Researcher: The target is COP9 signalosome complex subunit 8 from Calliphoridae.

Target sequence: MEKYNEQIELLEKEELEMPTSEINLYIKLMAYYLVQNKLFDAKFLWSRIPVNFKAETKELQRLNELQKNLASNNLAEVLINISKTEWSDEIKGVMDDLKEITMENIFRLIGNSYTSILDETLVSLTNLHEDQFKQKCTDLDWTVENCDQQLVIHPKKPASIANNNADSEYQLSKLTEFVSFLEN

Starting minibinder: SRPLTPKVLLILAQRLRAAIEAAKLEEHPDQELIQQMERLLSAIEQGRSSAEIRQEMRKFMQVVKRRNQ

Modelled complex:
């Protein structure tokens, strides 16, 4: 997802040009990093946020807990924490996008890990009601078999994701632009 | 040129760590690039003067320029 890249660049420039940054800059930038799967950037941002902002801003604390859970691949906890938090209007749309991406990633994980899975296990991983997971299974062409009083889901292995080796070039480009900015 | 305040140096060090880590994971790591990034990072972490850090920054840019040829 590249939806927020331009916004990230603007906020990063603003952070560099101001001697102190407002709390809302950090909230937005944390959320944008998370939805863009820029977990190193999110971790480093947290480490440089002033301690008083961390202490007084529960929204920042919740965003950092998501960063930790995403970094440890604890996707079910990510879904729970997104859903139970009331996000500010400024990032509510971003957090909705992150929830959707996280759900897609959980279904990819299930598709790679299980040849069959019980409905109760699928529900524990996704928190979806029966109507919701049946629709998702239909969309993914996963079969659902009724065995007595249980539903058995038969995932399909997901298509290979295109390999993107740009992470090293992305980090080098970001560093190079920053050094050039400082020298000019 | 912009001043190398403590905030700027913190951010520069963080970007260097990210770039070094990513570069080391490449199938064929560019050792000259990695070594120069590590020298710049070391200069920052050791608290070297702004002039010394800028010298390492210019060396870094020269390595990047040669890499792109």
């Amino acid at each position: 997802m590249e939806k927020y890249n331009e916004q990230i660049e603007l906020l990063e420039k603003e952070e560099l040009e101001m001697p102190t940054s407002e709390i809302n800059l950090y909230i937005k930038l944390m959320a944008y990093y998370l939805v863009q799967n820029k977990l190193f950037d999110a971790k480093f941002l947290w480490s440089r946020i002033p301690v008083n902002f961390k202490a007084e801003t529960k929204e920042l604390q919740r965003l950092n807990e998501l960063q930790k859970n995403l970094a440890s691949n604890n996707l079910a906890e990510v879904l729970i924490n997104i859903s139970k938090t009331e996000w500010s209007d400024e990032i509510k749309g971003v957090m909705d996008d992150l929830k959707e991406i996280t759900m897609e990633n959980i279904f990819r994980l299930i598709g790679n890990s299980y040849t069959s899975i019980l409905d109760e296990t699928l529900v524990s991983l996704t928190n979806l009601h029966e109507d919701q997971f049946k629709q998702k299974c239909t969309d993914l062409d996963w079969t659902v078999e009724n065995c007595d009083q249980q539903l058995v889901i038969h995932p399909k292995k997901p298509a290979s994701i295109a390999n993107n080796n740009a992470d090293s070039e992305y980090q080098l480009s970001k560093l190079t632009e920053f050094v050039s900015f400082l020298e000019n | 040129s912009r001043p190398l305040t403590p905030k700027v140096l913190l951010i520069l060090a963080q970007r260097l760590r990210a770039a070094i880590e990513a570069a080391k994971l490449e199938e064929h790591p560019d050792q000259e690039l990695i070594q120069q990034m590590e020298r710049l990072l070391s200069a920052i972490e050791q608290g070297r003067s702004s002039a010394e850090i800028r010298q390492e920054m210019r060396k870094f840019m020269q390595v990047v320029k040669r890499r792109n040829q």

Modeller: Every structure and binding outcome here is a computed prediction, not a measurement.

Researcher: Is R15Y in the binder harmful or helpful?

Modeller: Neither, by prediction, so the starting design remains the current lead. In helix 1, tyrosine rests against the target's Lys174 and Phe178 much as arginine does. Removing the positive charge beside that lysine brings no net gain.

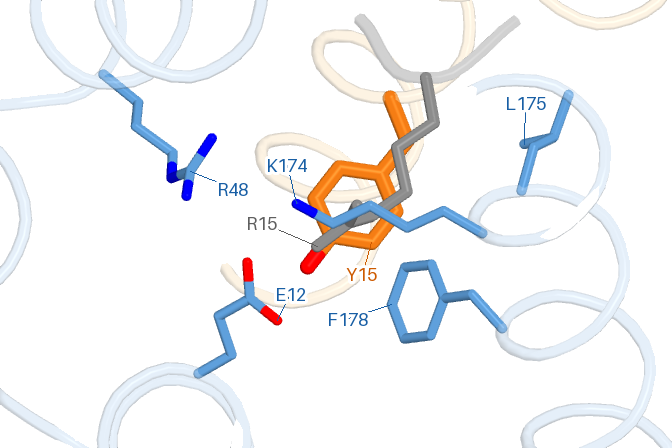
R15Y near target Lys174 and Phe178, with the old side chain gray, the new one orange and target residues blue. In every panel, a dashed line is a polar contact in that particular model; the text goes by what most predictions agree on, which may be fewer bonds.

Researcher: I only have budget for mutants that improve binding. Does R2K qualify?

Modeller: It doesn't; predicted binding is flat. This loop residue keeps its contacts with target Phe181 and Leu182, and an extra hydrogen bond to the target's Asn184 backbone makes no evident difference.

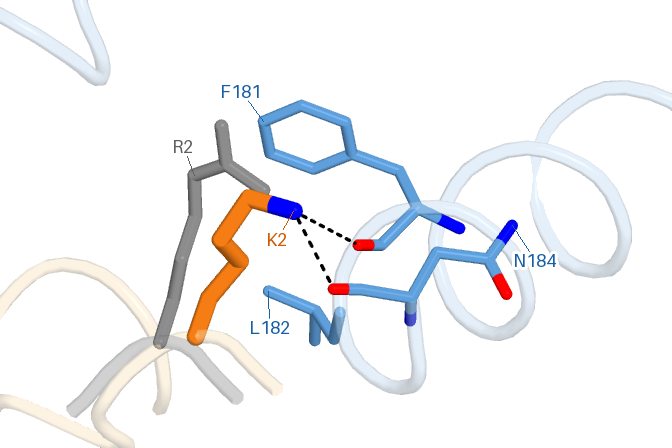
R2K beside target Phe181, Leu182 and Asn184.

Researcher: Does Q14H with E21R gain or lose affinity?

Modeller: It gains predicted affinity and becomes the current lead. In helix 1, His14 lies against target Phe44 and Arg48, keeping glutamine's hydrogen bond to Arg48 but not those to Ser47 and the Phe44 backbone. Binder residue 21 touches target Phe40 either way. Neither edit can be credited alone.

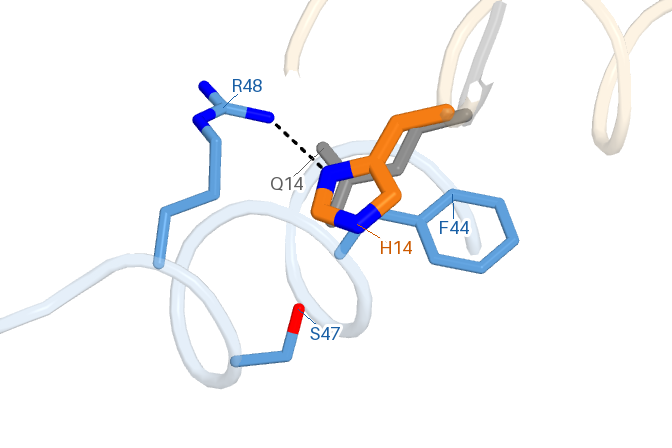
Q14H among target Phe44, Ser47 and Arg48.

Researcher: Would L10E make a stronger or weaker binder?

Modeller: Weaker, in the model. Leu10 in helix 1 leans on target Arg48, whereas glutamate only grazes target Phe44 and Ser47. The binder's His14 also loses its hydrogen bond to Arg48. Nonpolar contact seems more useful here than an opposite charge that forms no salt bridge.

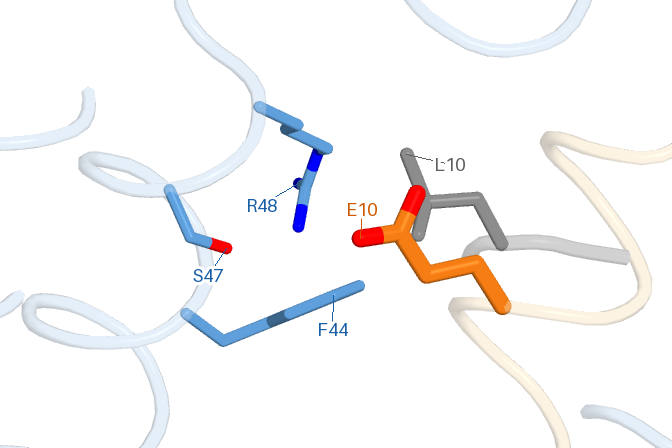
L10E near target Phe44, Ser47 and Arg48.

Researcher: I need a binder at least as good as the current lead. Does K7E with L33F clear that bar?

Modeller: No, it is predicted to fall far short. Lys7 in helix 1 hydrogen-bonds to the target backbone at Glu15 and Met18. Glutamate cannot donate such bonds and finds no lasting contact, and the binder shifts position. Residue 33 in helix 2 still touches target Leu172, so I suspect K7E, though it isn't isolated.

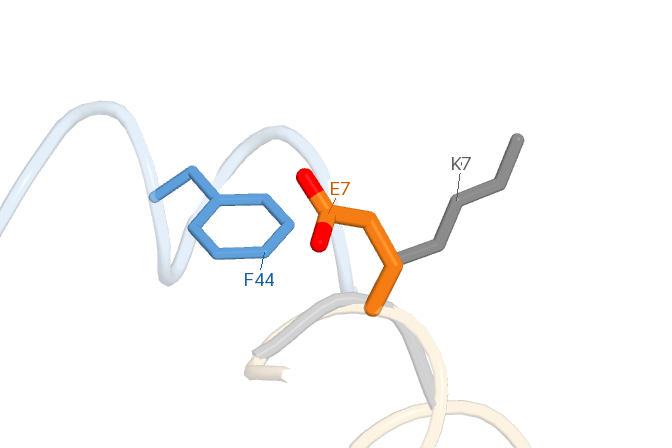
K7E with target Phe44, the old binder overlaid on the new pose.

Researcher: Is H14Y with R58Y harmful or helpful?

Modeller: Harmful, the prediction suggests. Binder Tyr14 still meets target Phe44 and Arg48, but hydrogen-bonds to Ser47 instead of Arg48. In helix 3, uncharged Tyr58 gives up the salt bridge to target Glu183. Either change could be responsible.

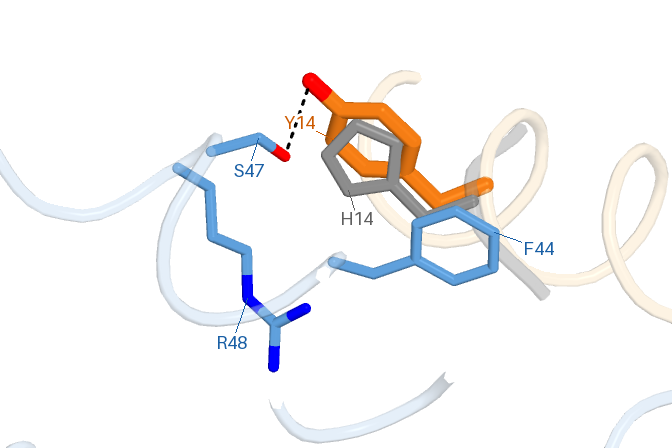
H14Y among target Phe44, Ser47 and Arg48.

Researcher: Does L4R with A22K earn a place in my budget?

Modeller: It doesn't; predicted binding drops sharply. Lys22 in helix 1 gains a salt bridge to target Asp167 but loses alanine's contact with Gln171. In the binder's opening loop, Leu4 only brushes target Leu182 and Arg4 finds no stable partner, while neighbouring Ser1 and Arg2 lose contacts with the target's C-terminal end. A new salt bridge is no guarantee of improvement.

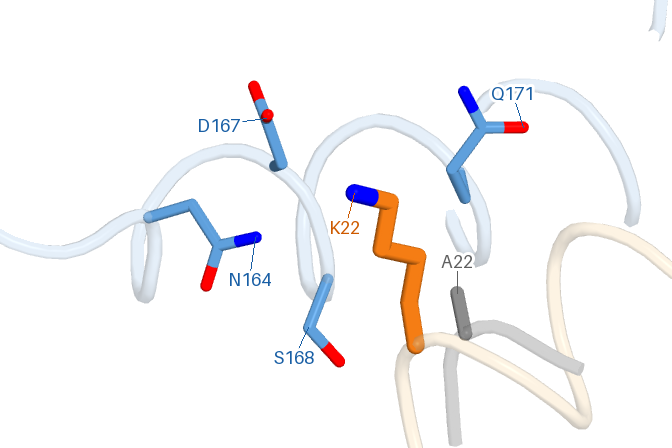
A22K beside target Asp167, Ser168 and Gln171.

Researcher: Is affinity gained or lost with R21E and R67A?

Modeller: Gained, as computed, and this mutant becomes the current lead. The binder's restored Glu21 touches target Phe40 and Phe44 and forms a salt bridge with Lys43. In helix 3, Ala67 sheds only marginal contacts with target Glu169 and Leu172. The bridge plausibly helps, but the starting design has Glu21 without it, and the edits come together.

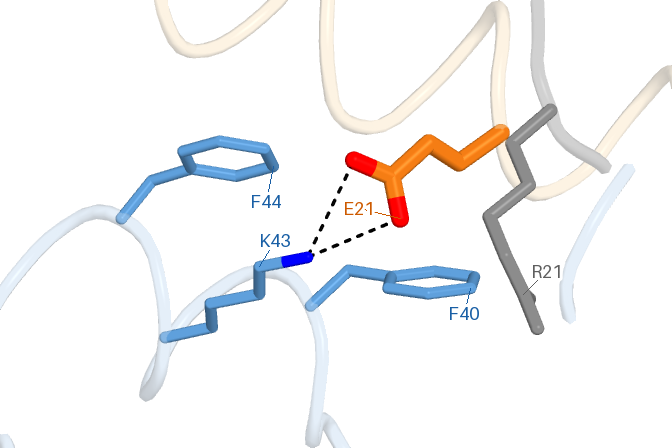
R21E beside target Phe40, Lys43 and Phe44.

Researcher: Would you call A19L with E26R stronger or weaker?

Modeller: Weaker, by prediction. Leu19 in helix 1 adds target Ser168 and Leu172 to alanine's contacts with Gln171 and Leu175. However, Arg26 in the following loop loses the hydrogen bond to Ser168, and binder His14 loses some contacts too. The missing bond or the added bulk may be the cost.

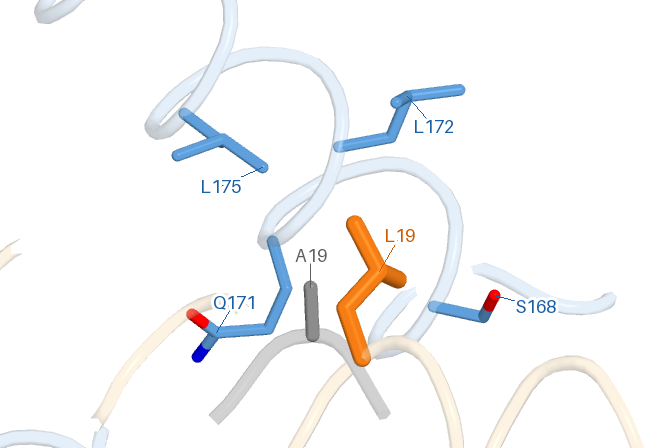
A19L among target Ser168, Gln171, Leu172 and Leu175.

Researcher: Is K7N with E21L at least as good as the current lead?

Modeller: Yes, it is predicted to match the lead, without replacing it. Binder Asn7 still hydrogen-bonds to the target backbone, now at Glu15 and Leu16. Binder Leu21 stays against target Phe40 and Phe44 without the Lys43 bridge. Neither charge appears essential, at least in this pairing.

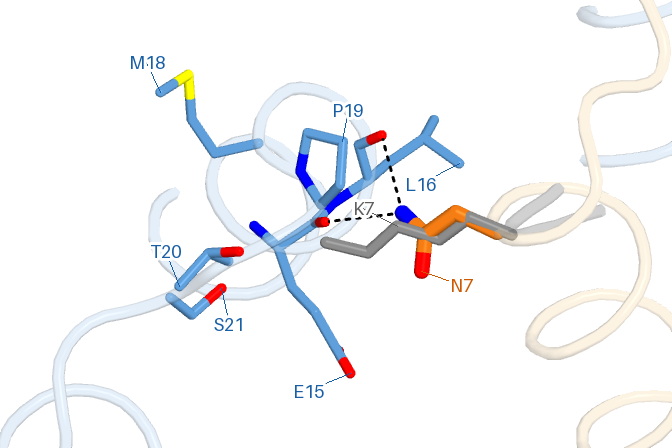
K7N near target Glu15, Leu16, Met18 and Pro19.

Researcher: Does R15L help or harm?

Modeller: It harms predicted binding greatly. In the current lead, Arg15 forms a salt bridge with target Glu12. Leucine touches target Lys174 and Phe178 but cannot make that bridge. This may explain the contrast with tyrosine, which is tolerated in the starting design, where there is no such bridge to lose.

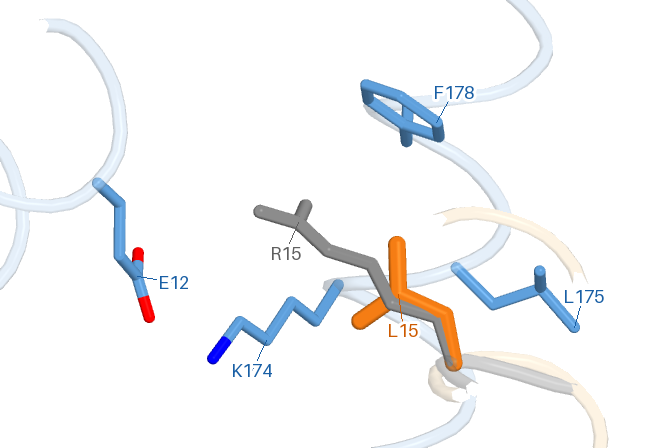
R15L near target Glu12, Lys174 and Phe178.

Researcher: Does R17M qualify as an improvement worth paying for?

Modeller: It qualifies; predicted binding goes up, making it the current lead. Both side chains reach from helix 1 to target Phe44, and binder His14 gains a hydrogen bond to target Ser47. Flexible, nonpolar methionine probably suits that aromatic surface, and it removes a positive charge near a patch holding target Lys43 and Arg48.

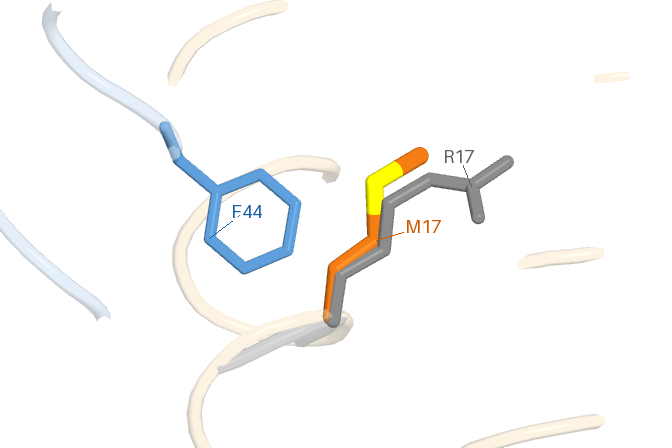
R17M against target Phe44.

Researcher: Does H14D with F60L lose or gain affinity?

Modeller: It loses modelled affinity. Binder Asp14 forms a salt bridge with target Arg48 but gives up hydrogen bonds to Ser47 and the Phe44 backbone. In helix 3, Phe60 spans target Leu172, Leu175 and Val179, while the smaller leucine reaches only Leu175. Both losses may contribute.

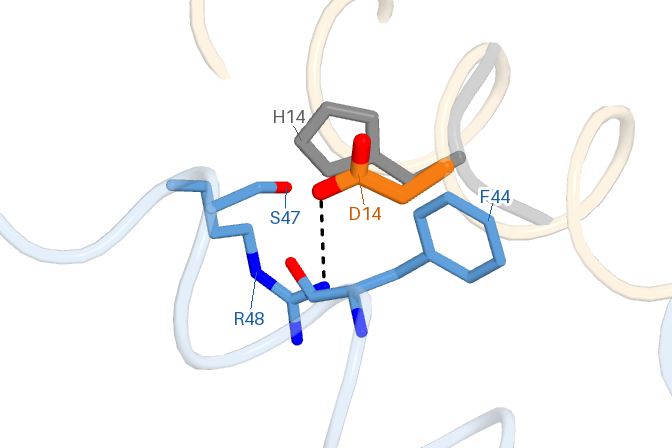
H14D among target Phe44, Ser47 and Arg48.

Researcher: With K7R and R15K, is the binder stronger or weaker?

Modeller: Much weaker, in the prediction. Binder Arg7 keeps the hydrogen bond to the target backbone at Glu15 but not at Met18. Binder Lys15 still touches target Phe178 but misses the Glu12 bridge. Both edits preserve charge, which suggests that reach and geometry matter.

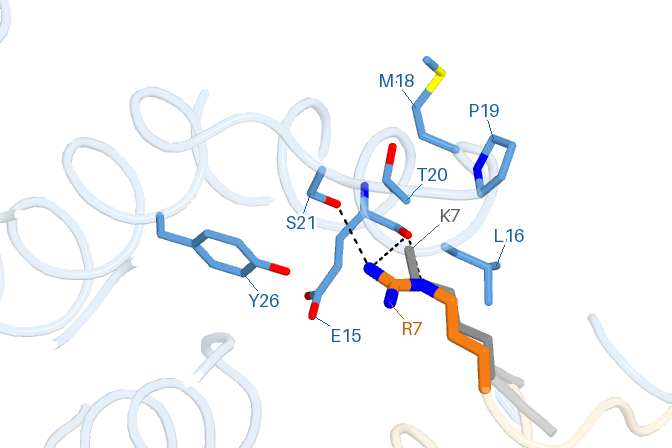
K7R near target Glu15, Leu16 and Met18.

Researcher: Does R15W with A18S meet the standard of the current lead?

Modeller: No, its predicted binding falls far below it. Binder Trp15 touches target Glu12, Lys174, Leu175 and Phe178, but forms no salt bridge. A turn along helix 1, Ser18 trades alanine's contact with target Phe44 for Phe40 and a hydrogen bond to Asp41. Binder His14 also loses contacts with target Ser47 and Arg48. Losing the Glu12 bridge again accompanies a large drop, though A18S may share the blame.

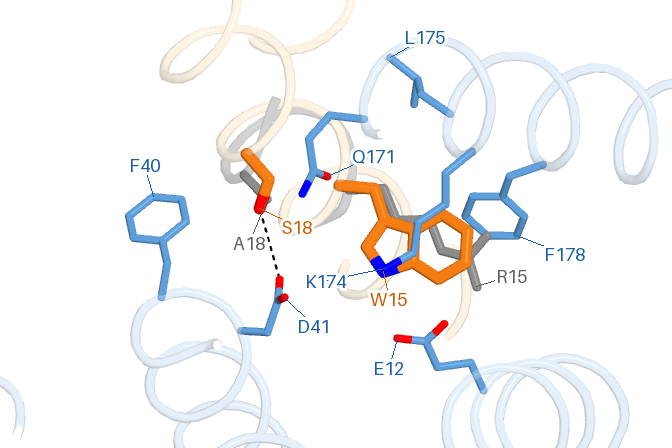
R15W and A18S with target Glu12, Phe40, Asp41, Lys174 and Phe178.

Researcher: Which design is best overall?

Modeller: The one carrying Q14H, R17M and R67A, with Glu21 restored. It is predicted to bind far better than the start, and its modelled interface is confident.

Final sequence: SRPLTPKVLLILAHRLMAAIEAAKLEEHPDQELIQQMERLLSAIEQGRSSAEIRQEMRKFMQVVKRANQ

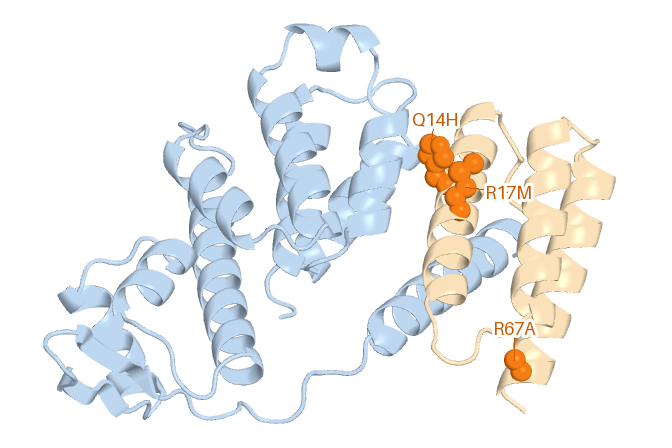
The final complex, target pale blue and binder pale orange, with side chains that differ from the start as orange spheres.

Researcher: What does this target want from a binder?

Modeller: Along the binder's helix 1, the predictions favor a hydrogen-bond donor at 7, lysine or possibly asparagine, for the target backbone around Glu15, and arginine at 15 to reach target Glu12. For the target's Phe44, Ser47 and Arg48 patch, they favor leucine at 10, histidine at 14 and methionine at 17. Position 21 seems more tolerant. Single edits support the choices at 10, 15 and 17; the others rest on paired edits.

The favored design also covers the target's C-terminal helix with nonpolar side chains, including the aromatic Phe60. It pairs binder Arg54 and Arg58 with target Glu183, and binder Glu26 with target Ser168.

The predictions argue against glutamate at binder position 10 and against giving up the Arg15 salt bridge. More tentatively, they disfavor acidic side chains at 7 and 14, and enlarging the alanines at 18, 19 and 22, even when that adds contacts.